# Changing a minibinder against a DUF5615 domain-containing protein

The surface this binder covers is a mostly helical patch, where nonpolar side chains lie between acidic and basic ones. It belongs to a DUF5615 domain-containing protein from Acidobacteriota, and the binder is a helical minibinder of 93 residues. Nothing here was measured: all structures and binding effects are computational predictions.

Target sequence: MKFLADEDLRRAIFDGVRRKLPNLDFIRVQDVGFRSFRDEIILQHAATAGRIVLSQDVSTMKVHAERRILTGKPMPGIVLIPDHLPVGRAIDDIVLIATVSREDEWVGRIQFLPL

Starting binder: NRRAGELPLRERLALMRDAREYFRERGEDPSYHEVWAFLTVERLAEIARWARRKRGGGPEDEAEQRRKLAELLPFLDRRPPEERARAARRRRQ

Predicted complex (target, then binder):
């Protein structure tokens, strides 16, 4: 399982997931030169790289994702995390996804947390 | 290629949540990674029966429990060897 966090994912969530799964392929847009990229560009890169996108920009990212589906463009898996979801719950849910999923099961899937 | 006996992703996630709650009701607080390491066939069956009783399932739920157990087993077999050894040691606890 490979993940890409957009810029607005809370650091506590990112750090917590990496602590529980230290070998997880989990990068952030700001760490790989994608800072300030538009959501559409981030989704395109994630789809090409086979990464699940984690985002707390629920409304905007969801709209871009839905447009990609409707226009037949490649779509990654997307996990949408409301701002009010406690950090511990978000960490647990992301760890669950990473441990029981196959990469091919997430292509084109939009999932809100909590699970 | 379709995998034989595959549960849908949603169902696998639900089973793992049930497993964590089963341990929590017994005074433990495992992470999902720890739950993954602890599971055995015997515990999965017990957890599935416990979860069904909590939700008030009828006779049809026993057959569904057996199907879910059979479909989750391939994922348990894909654990790293050290995690399988850890689960085996803990099933007697």
């Amino acid at each position: 399982m490979k993940f890409l966090a957009d810029e607005d994912l809370r650091r506590a969530i990112f750090d917590g997931v990496r602590r529980k799964l230290p070998n997880l392929d989990f990068i952030r847009v700001q760490d790989v030169g994608f800072r300030s990229f538009r959501d559409e560009i981030i989704l395109q890169h994630a789809a090409t790289a086979g990464r699940i996108v984690l985002s707390q920009d629920v409304s905007t990212m969801k709209v871009h994702a839905e447009r990609r589906i409707l226009t037949g463009k490649p779509m990654p898996g997307i996990v949408l995390i409301p701002d009010h979801l406690p950090v511990g719950r978000a960490i647990d849910d992301i760890v669950l996804i990473a441990t029981v999923s196959r990469e091919d099961e997430w292509v084109g899937r939009i999932q809100f947390l909590p699970l | 290629n379709r995998r034989a006996g595959e549960l849908p992703l949603r169902e696998r996630l639900a089973l793992m949540r049930d497993a964590r709650e089963y341990f929590r009701e017994r005074g433990e607080d495992p992470s999902y990674h720890e739950v993954w390491a602890f599971l055995t066939v015997e515990r999965l069956a017990e957890i599935a029966r416990w979860a069904r009783r909590k939700r008030g399932g009828g006779p049809e739920d026993e057959a569904e429990q057996r199907r879910k157990l059979a479909e989750l087993l391939p994922f348990l077999d894909r654990r790293p060897p050290e995690e399988r050894a850890r689960a085996a040691r803990r099933r007697r606890q």

Each mutant carries one change in the binder and is compared with the reference, the best design up to that point.

## A88L

The binder's Ala88, in helix 4, has no lasting contact with the target. Leucine here is predicted to leave binding about the same. The larger side chain also stays clear of the target, which probably explains the indifference.

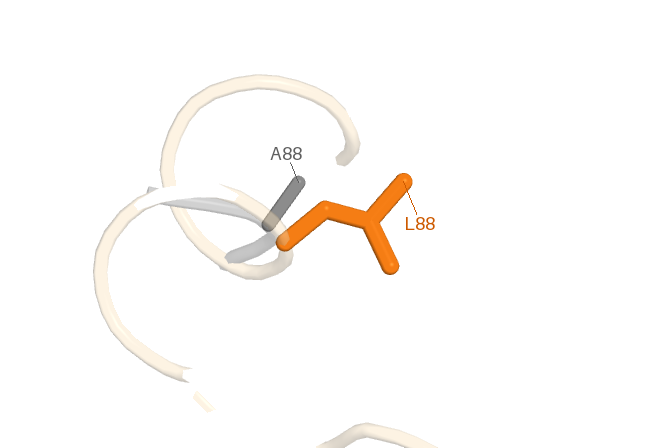
A88L, with the old side chain gray and the new one orange; target residues, blue in these close-ups, are too distant to appear. Throughout, dashed lines are the polar contacts of just the one model drawn; some don't hold up in repeat predictions, and the text doesn't count them.

## R12Q

In binder helix 1, Arg12 forms a salt bridge with the target's Glu105 and a hydrogen bond to its Val100 backbone, while lying near its like-charged Arg102. Glutamine is predicted to diminish binding. The mutant cannot be placed reliably on the target, suggesting that a shorter, neutral side chain cannot replace arginine as an anchor.

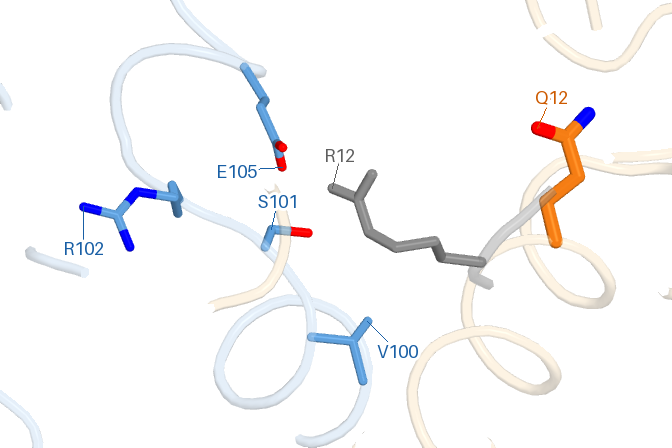
R12Q with the target's Val100, Ser101, Arg102 and Glu105.

## R20I

Further along helix 1, the binder's Arg20 makes a salt bridge with the target's Asp92. With isoleucine, predicted binding is essentially unchanged. The bridge disappears, as does the contact between binder Trp36 and target Val100. This ion pair seems dispensable, perhaps because water competes for both charges.

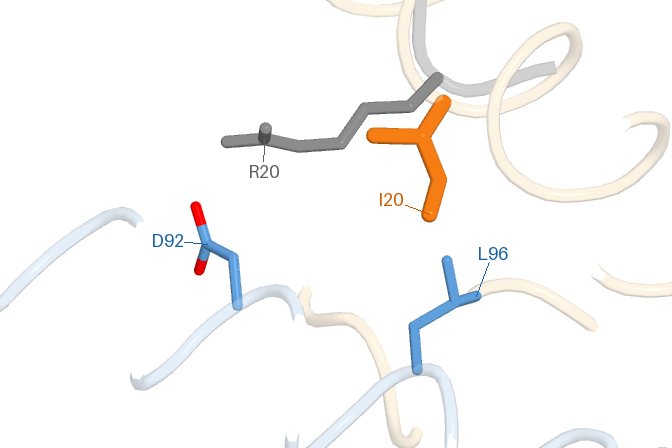
R20I with the target's Asp92 and Leu96.

## V41P

Val41, in binder helix 2, does not engage the target. Proline is predicted to boost binding, and this mutant becomes the reference. Pro41 makes no contact either, but binder Arg17 now rests against target Leu96, and binder Phe75 against target Ser101. Binder Leu9 and Trp36 lose contact with target Glu105 and Val100, respectively. Proline restricts the backbone, so it may help indirectly by adjusting how the binder sits.

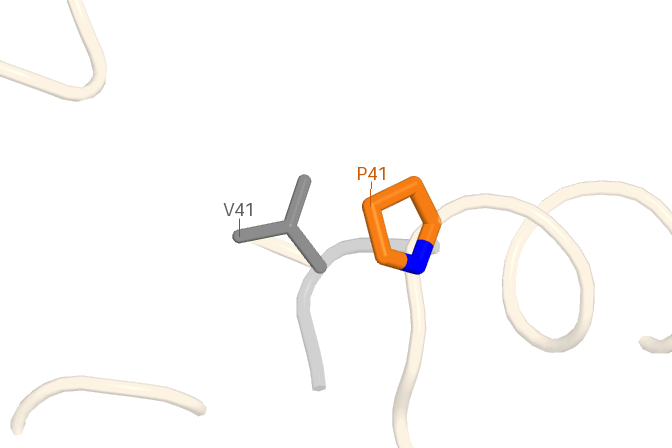
V41P, with no target residue near enough to draw.

## F75E

The ring of binder Phe75, in helix 3, lies against the target's Val100, Ser101 and Arg102. Changing it to glutamate has little effect on predicted binding. Glu75 only grazes Arg102, and the binder shifts. Its Tyr32 gains a hydrogen bond to target Asp92 and a contact with Thr99, possibly offsetting losses such as that between binder Met16 and target Leu96.

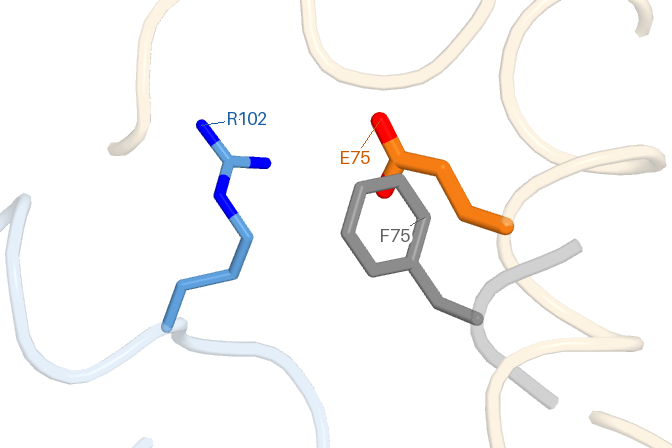
F75E with the target's Arg102.

## R78L

Also in helix 3, the binder's Arg78 brushes the target's Ala98 and Thr99. Leucine is predicted to diminish binding. It still skims Thr99, while binder Arg17 loses target Leu96 and binder His33 loses target Leu21. The slight contacts at position 78 explain little, so the effect may be indirect.

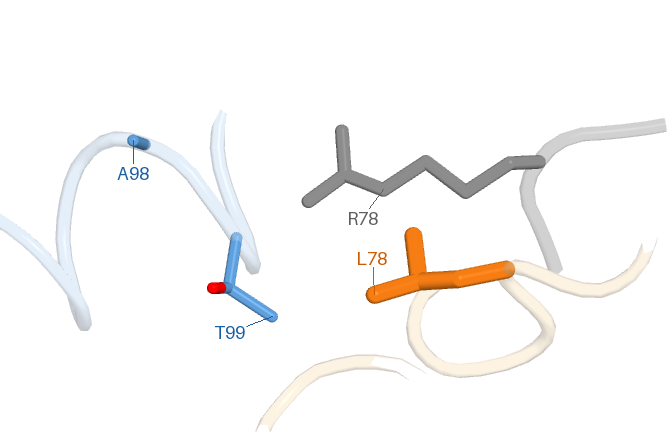
R78L with the target's Ala98 and Thr99.

## R12Y

In the current reference, binder Arg12 leans on the target's Val100, hydrogen-bonds to its backbone and pairs with its Glu105. Tyrosine is predicted to diminish binding sharply. As with glutamine, no dependable bound arrangement emerges. Both replacements lack positive charge and arginine's flexible reach, which this site probably needs.

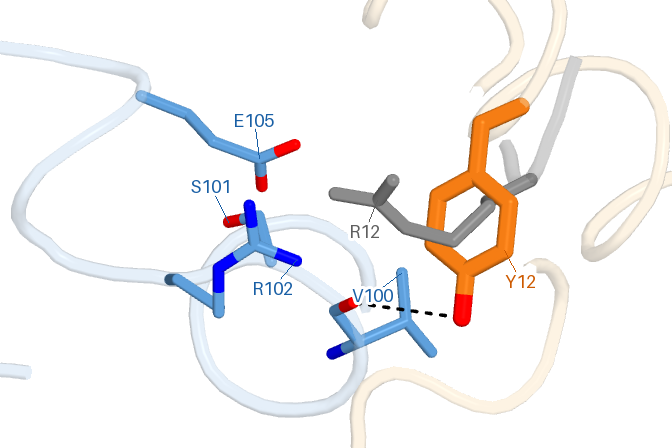
R12Y with the target's Val100, Ser101, Arg102 and Glu105.

## R3Y

Arg3, in the binder's opening loop, touches the target's Arg102 despite their shared charge. The tyrosine mutant is predicted to bind about as well as the reference. Tyr3 keeps no regular contact, and binder Leu9 regains target Glu105. Lost packing and relieved repulsion may roughly cancel.

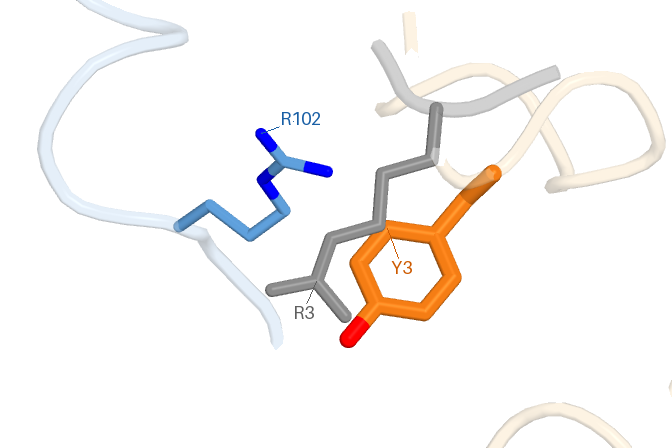
R3Y with the target's Arg102.

## N1D

The backbone of binder Asn1 forms a hydrogen bond with the target's Arg102. Aspartate leaves predicted binding much as it was. Although its charge complements arginine, Asp1 finds no stable partner, perhaps because the chain end is too mobile.

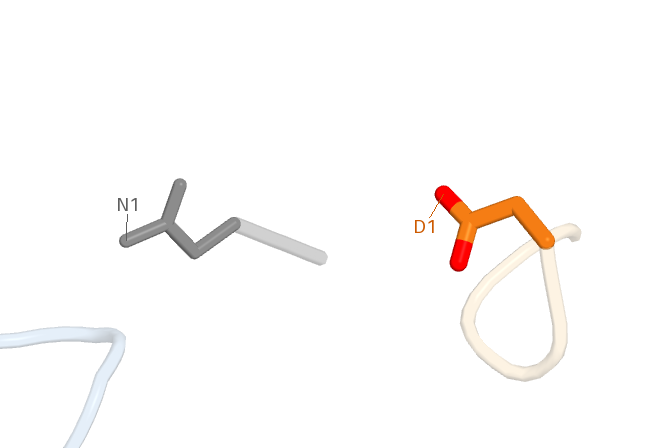
N1D, with no target residue in drawing range.

## Q65L

The binder's Gln65 sits in helix 3, without a persistent target contact. Leucine is predicted to boost binding, so it joins Pro41 in the reference. Leu65 is likewise out of contact, and the interface offers no explanation. Leucine favors helices and might stabilize the binder's own fold.

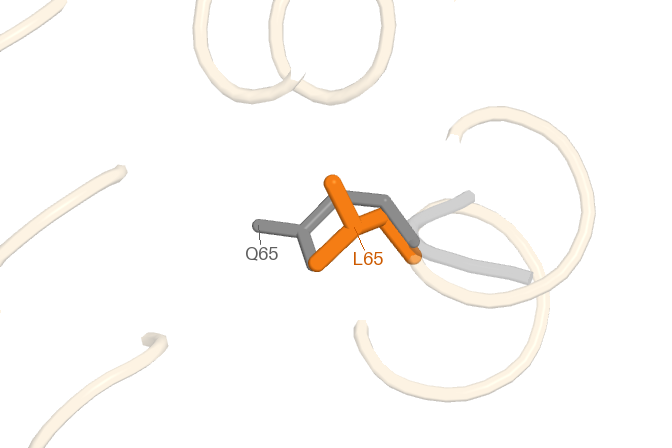
Q65L, with no target residue close by.

## R3M

Binder Arg3, still lying against the target's Arg102, now becomes methionine. This change is predicted to diminish binding greatly. Met3 has no lasting contact, and binder Arg12 and Arg17 lose their packing with target Val100 and Leu96, respectively. Tyrosine also gave up Arg102 without a penalty, so the loosening of helix 1 is the likelier cause, though why methionine brings it about is unclear.

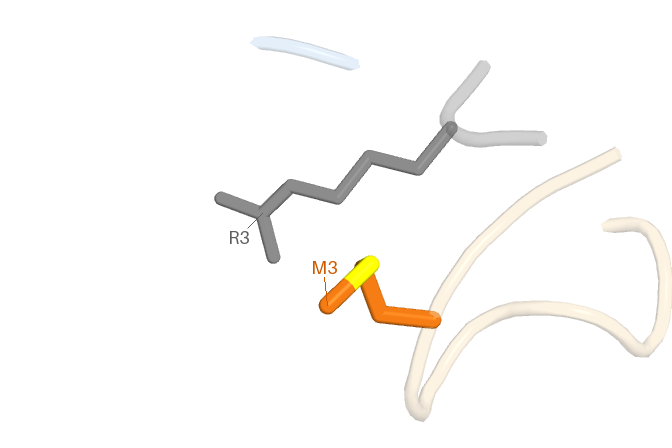
R3M, with no target residue near enough to show.

## R17E

The binder's Arg17, in helix 1, rests on the target's Leu96 and hydrogen-bonds to its Leu115 backbone, close to its positive Arg89. Glutamate is predicted to diminish binding by a wide margin. Glu17 scarcely reaches Leu96 and forms no salt bridge with Arg89, although binder Arg20 gains one with target Asp93. Arginine's long stem and hydrogen-bond donors apparently matter more than the nearby repulsion.

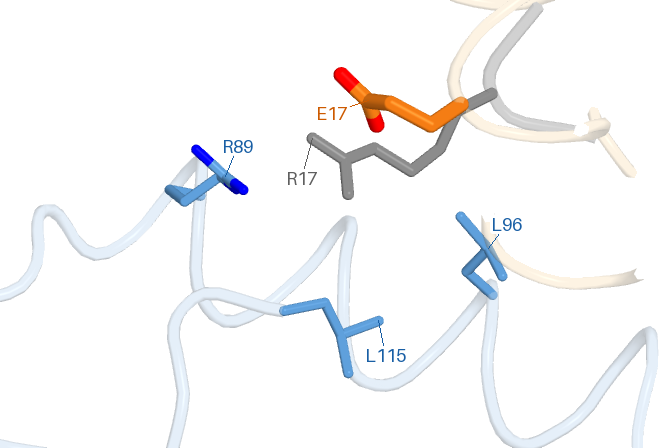
R17E with the target's Arg89, Leu96 and Leu115.

## Y32M

From a binder loop, Tyr32 covers the target's Asp92 and Leu96. A methionine here is predicted to diminish binding. It settles on the target's Val95 and Thr99 instead, and binder Arg20 trades its salt bridge with Asp92 for other contacts with that residue. A broad ring with a polar tip probably suits this partly charged, partly nonpolar spot better than a flexible chain.

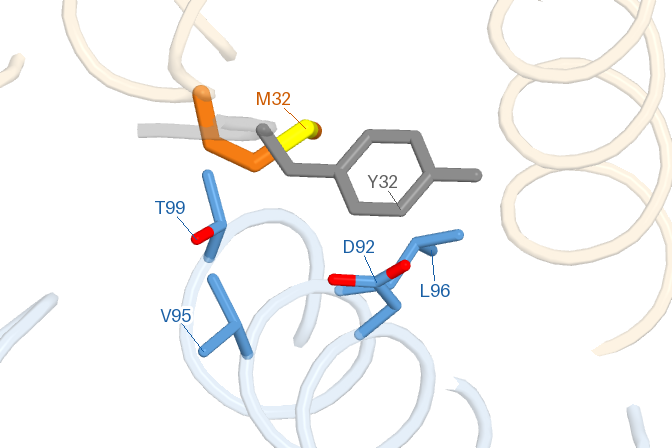
Y32M with the target's Asp92, Val95, Leu96 and Thr99.

## P80H

Pro80, in the loop after binder helix 3, holds no contact with the target. Histidine is predicted to boost binding and is carried into the reference. His80 hydrogen-bonds to the target's Thr99 backbone, binder Arg79 replaces Arg78 in bonding to the target's Ser101 backbone, and binder Ser31 bonds to target Lys20. Histidine supplies a donor that proline lacks and frees the loop, and either could help.

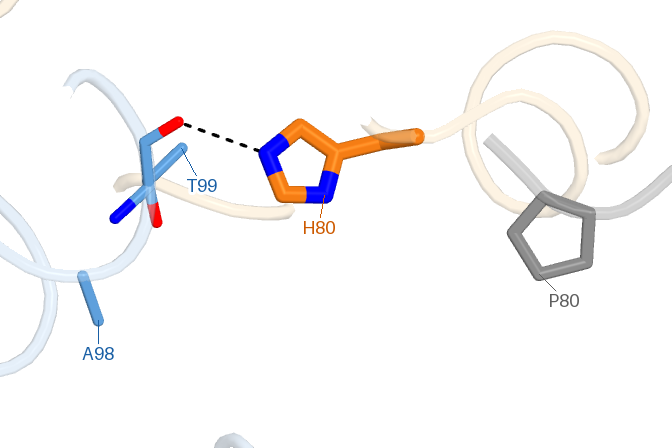
P80H with the target's Ala98 and Thr99.

## E83A

The binder's Glu83, in helix 4, has no regular partner on the target. Alanine is predicted to boost binding, making this mutant the reference. Ala83 adds no contact, and the bond from binder Ser31 to target Lys20 is lost, so contacts do not account for the gain. Alanine may steady the helix, or removing a negative charge may suit the acidic residues of the target.

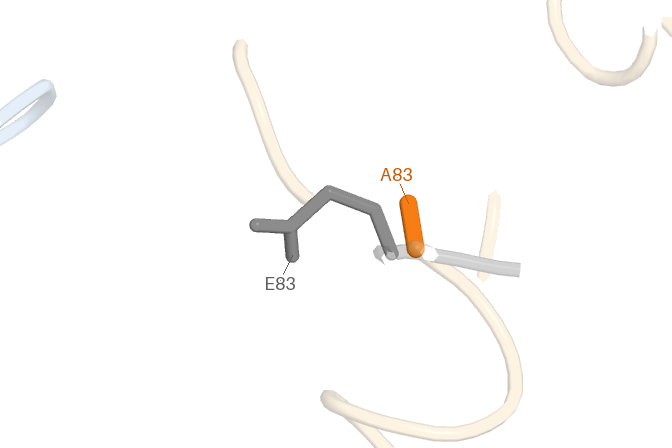
E83A, with no target residue within drawing distance.

## L76V

Leu76, in binder helix 3, nestles against the target's Thr99 and Val100. Valine is predicted to diminish binding severely. Val76 no longer holds either residue, and binder Trp36 also loses Thr99. Valine is shorter and less suited to helices, so it likely leaves a gap in the packing.

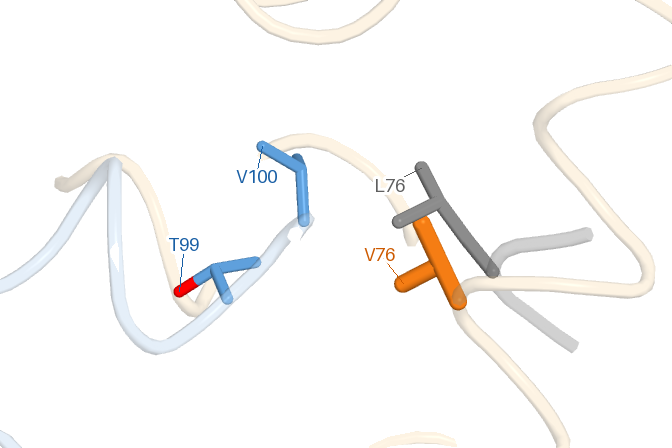
L76V with the target's Thr99 and Val100.

## V41P, Q65L, P80H and E83A together

The best design combines these four changes. It is predicted to bind far better than the starting binder, with a confidently modelled interface. Of the new residues, only His80 touches the target.

Final binder: NRRAGELPLRERLALMRDAREYFRERGEDPSYHEVWAFLTPERLAEIARWARRKRGGGPEDEAELRRKLAELLPFLDRRHPEARARAARRRRQ

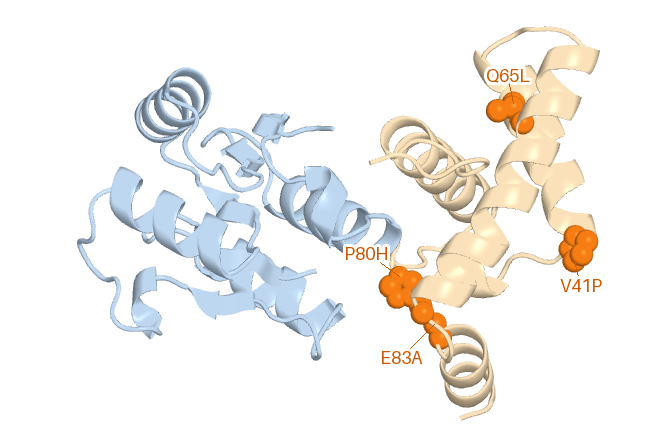
The final complex, with the target pale blue, the binder pale orange and the changed side chains as orange spheres.

## What the target wants from a binder

The predictions favor nonpolar cover over the target's Leu96, Thr99 and Val100. Binder Leu76 needs its reach, and an aromatic Tyr32 fares better than methionine. Binder Leu9, Leu13, Met16 and Trp36 add packing but were never varied.

Around this patch, the predictions favor side chains that donate hydrogen bonds to the target's backbone: binder Arg12 to Val100, reinforced by a salt bridge to Glu105, binder Arg17 to Leu115, and binder His80 to Thr99. Binder positions 1, 20, 75 and 88 tolerate the changes tried. Away from the interface, Pro41, Leu65 and Ala83 are favored for reasons that remain uncertain.

The changes to avoid are neutral replacements for Arg12, charge reversal at Arg17, shortening Leu76, methionine at positions 3 or 32, and leucine at 78. Placing an acid near one of this target's arginines is not enough: it brings no predicted gain at binder positions 1, 17 or 75.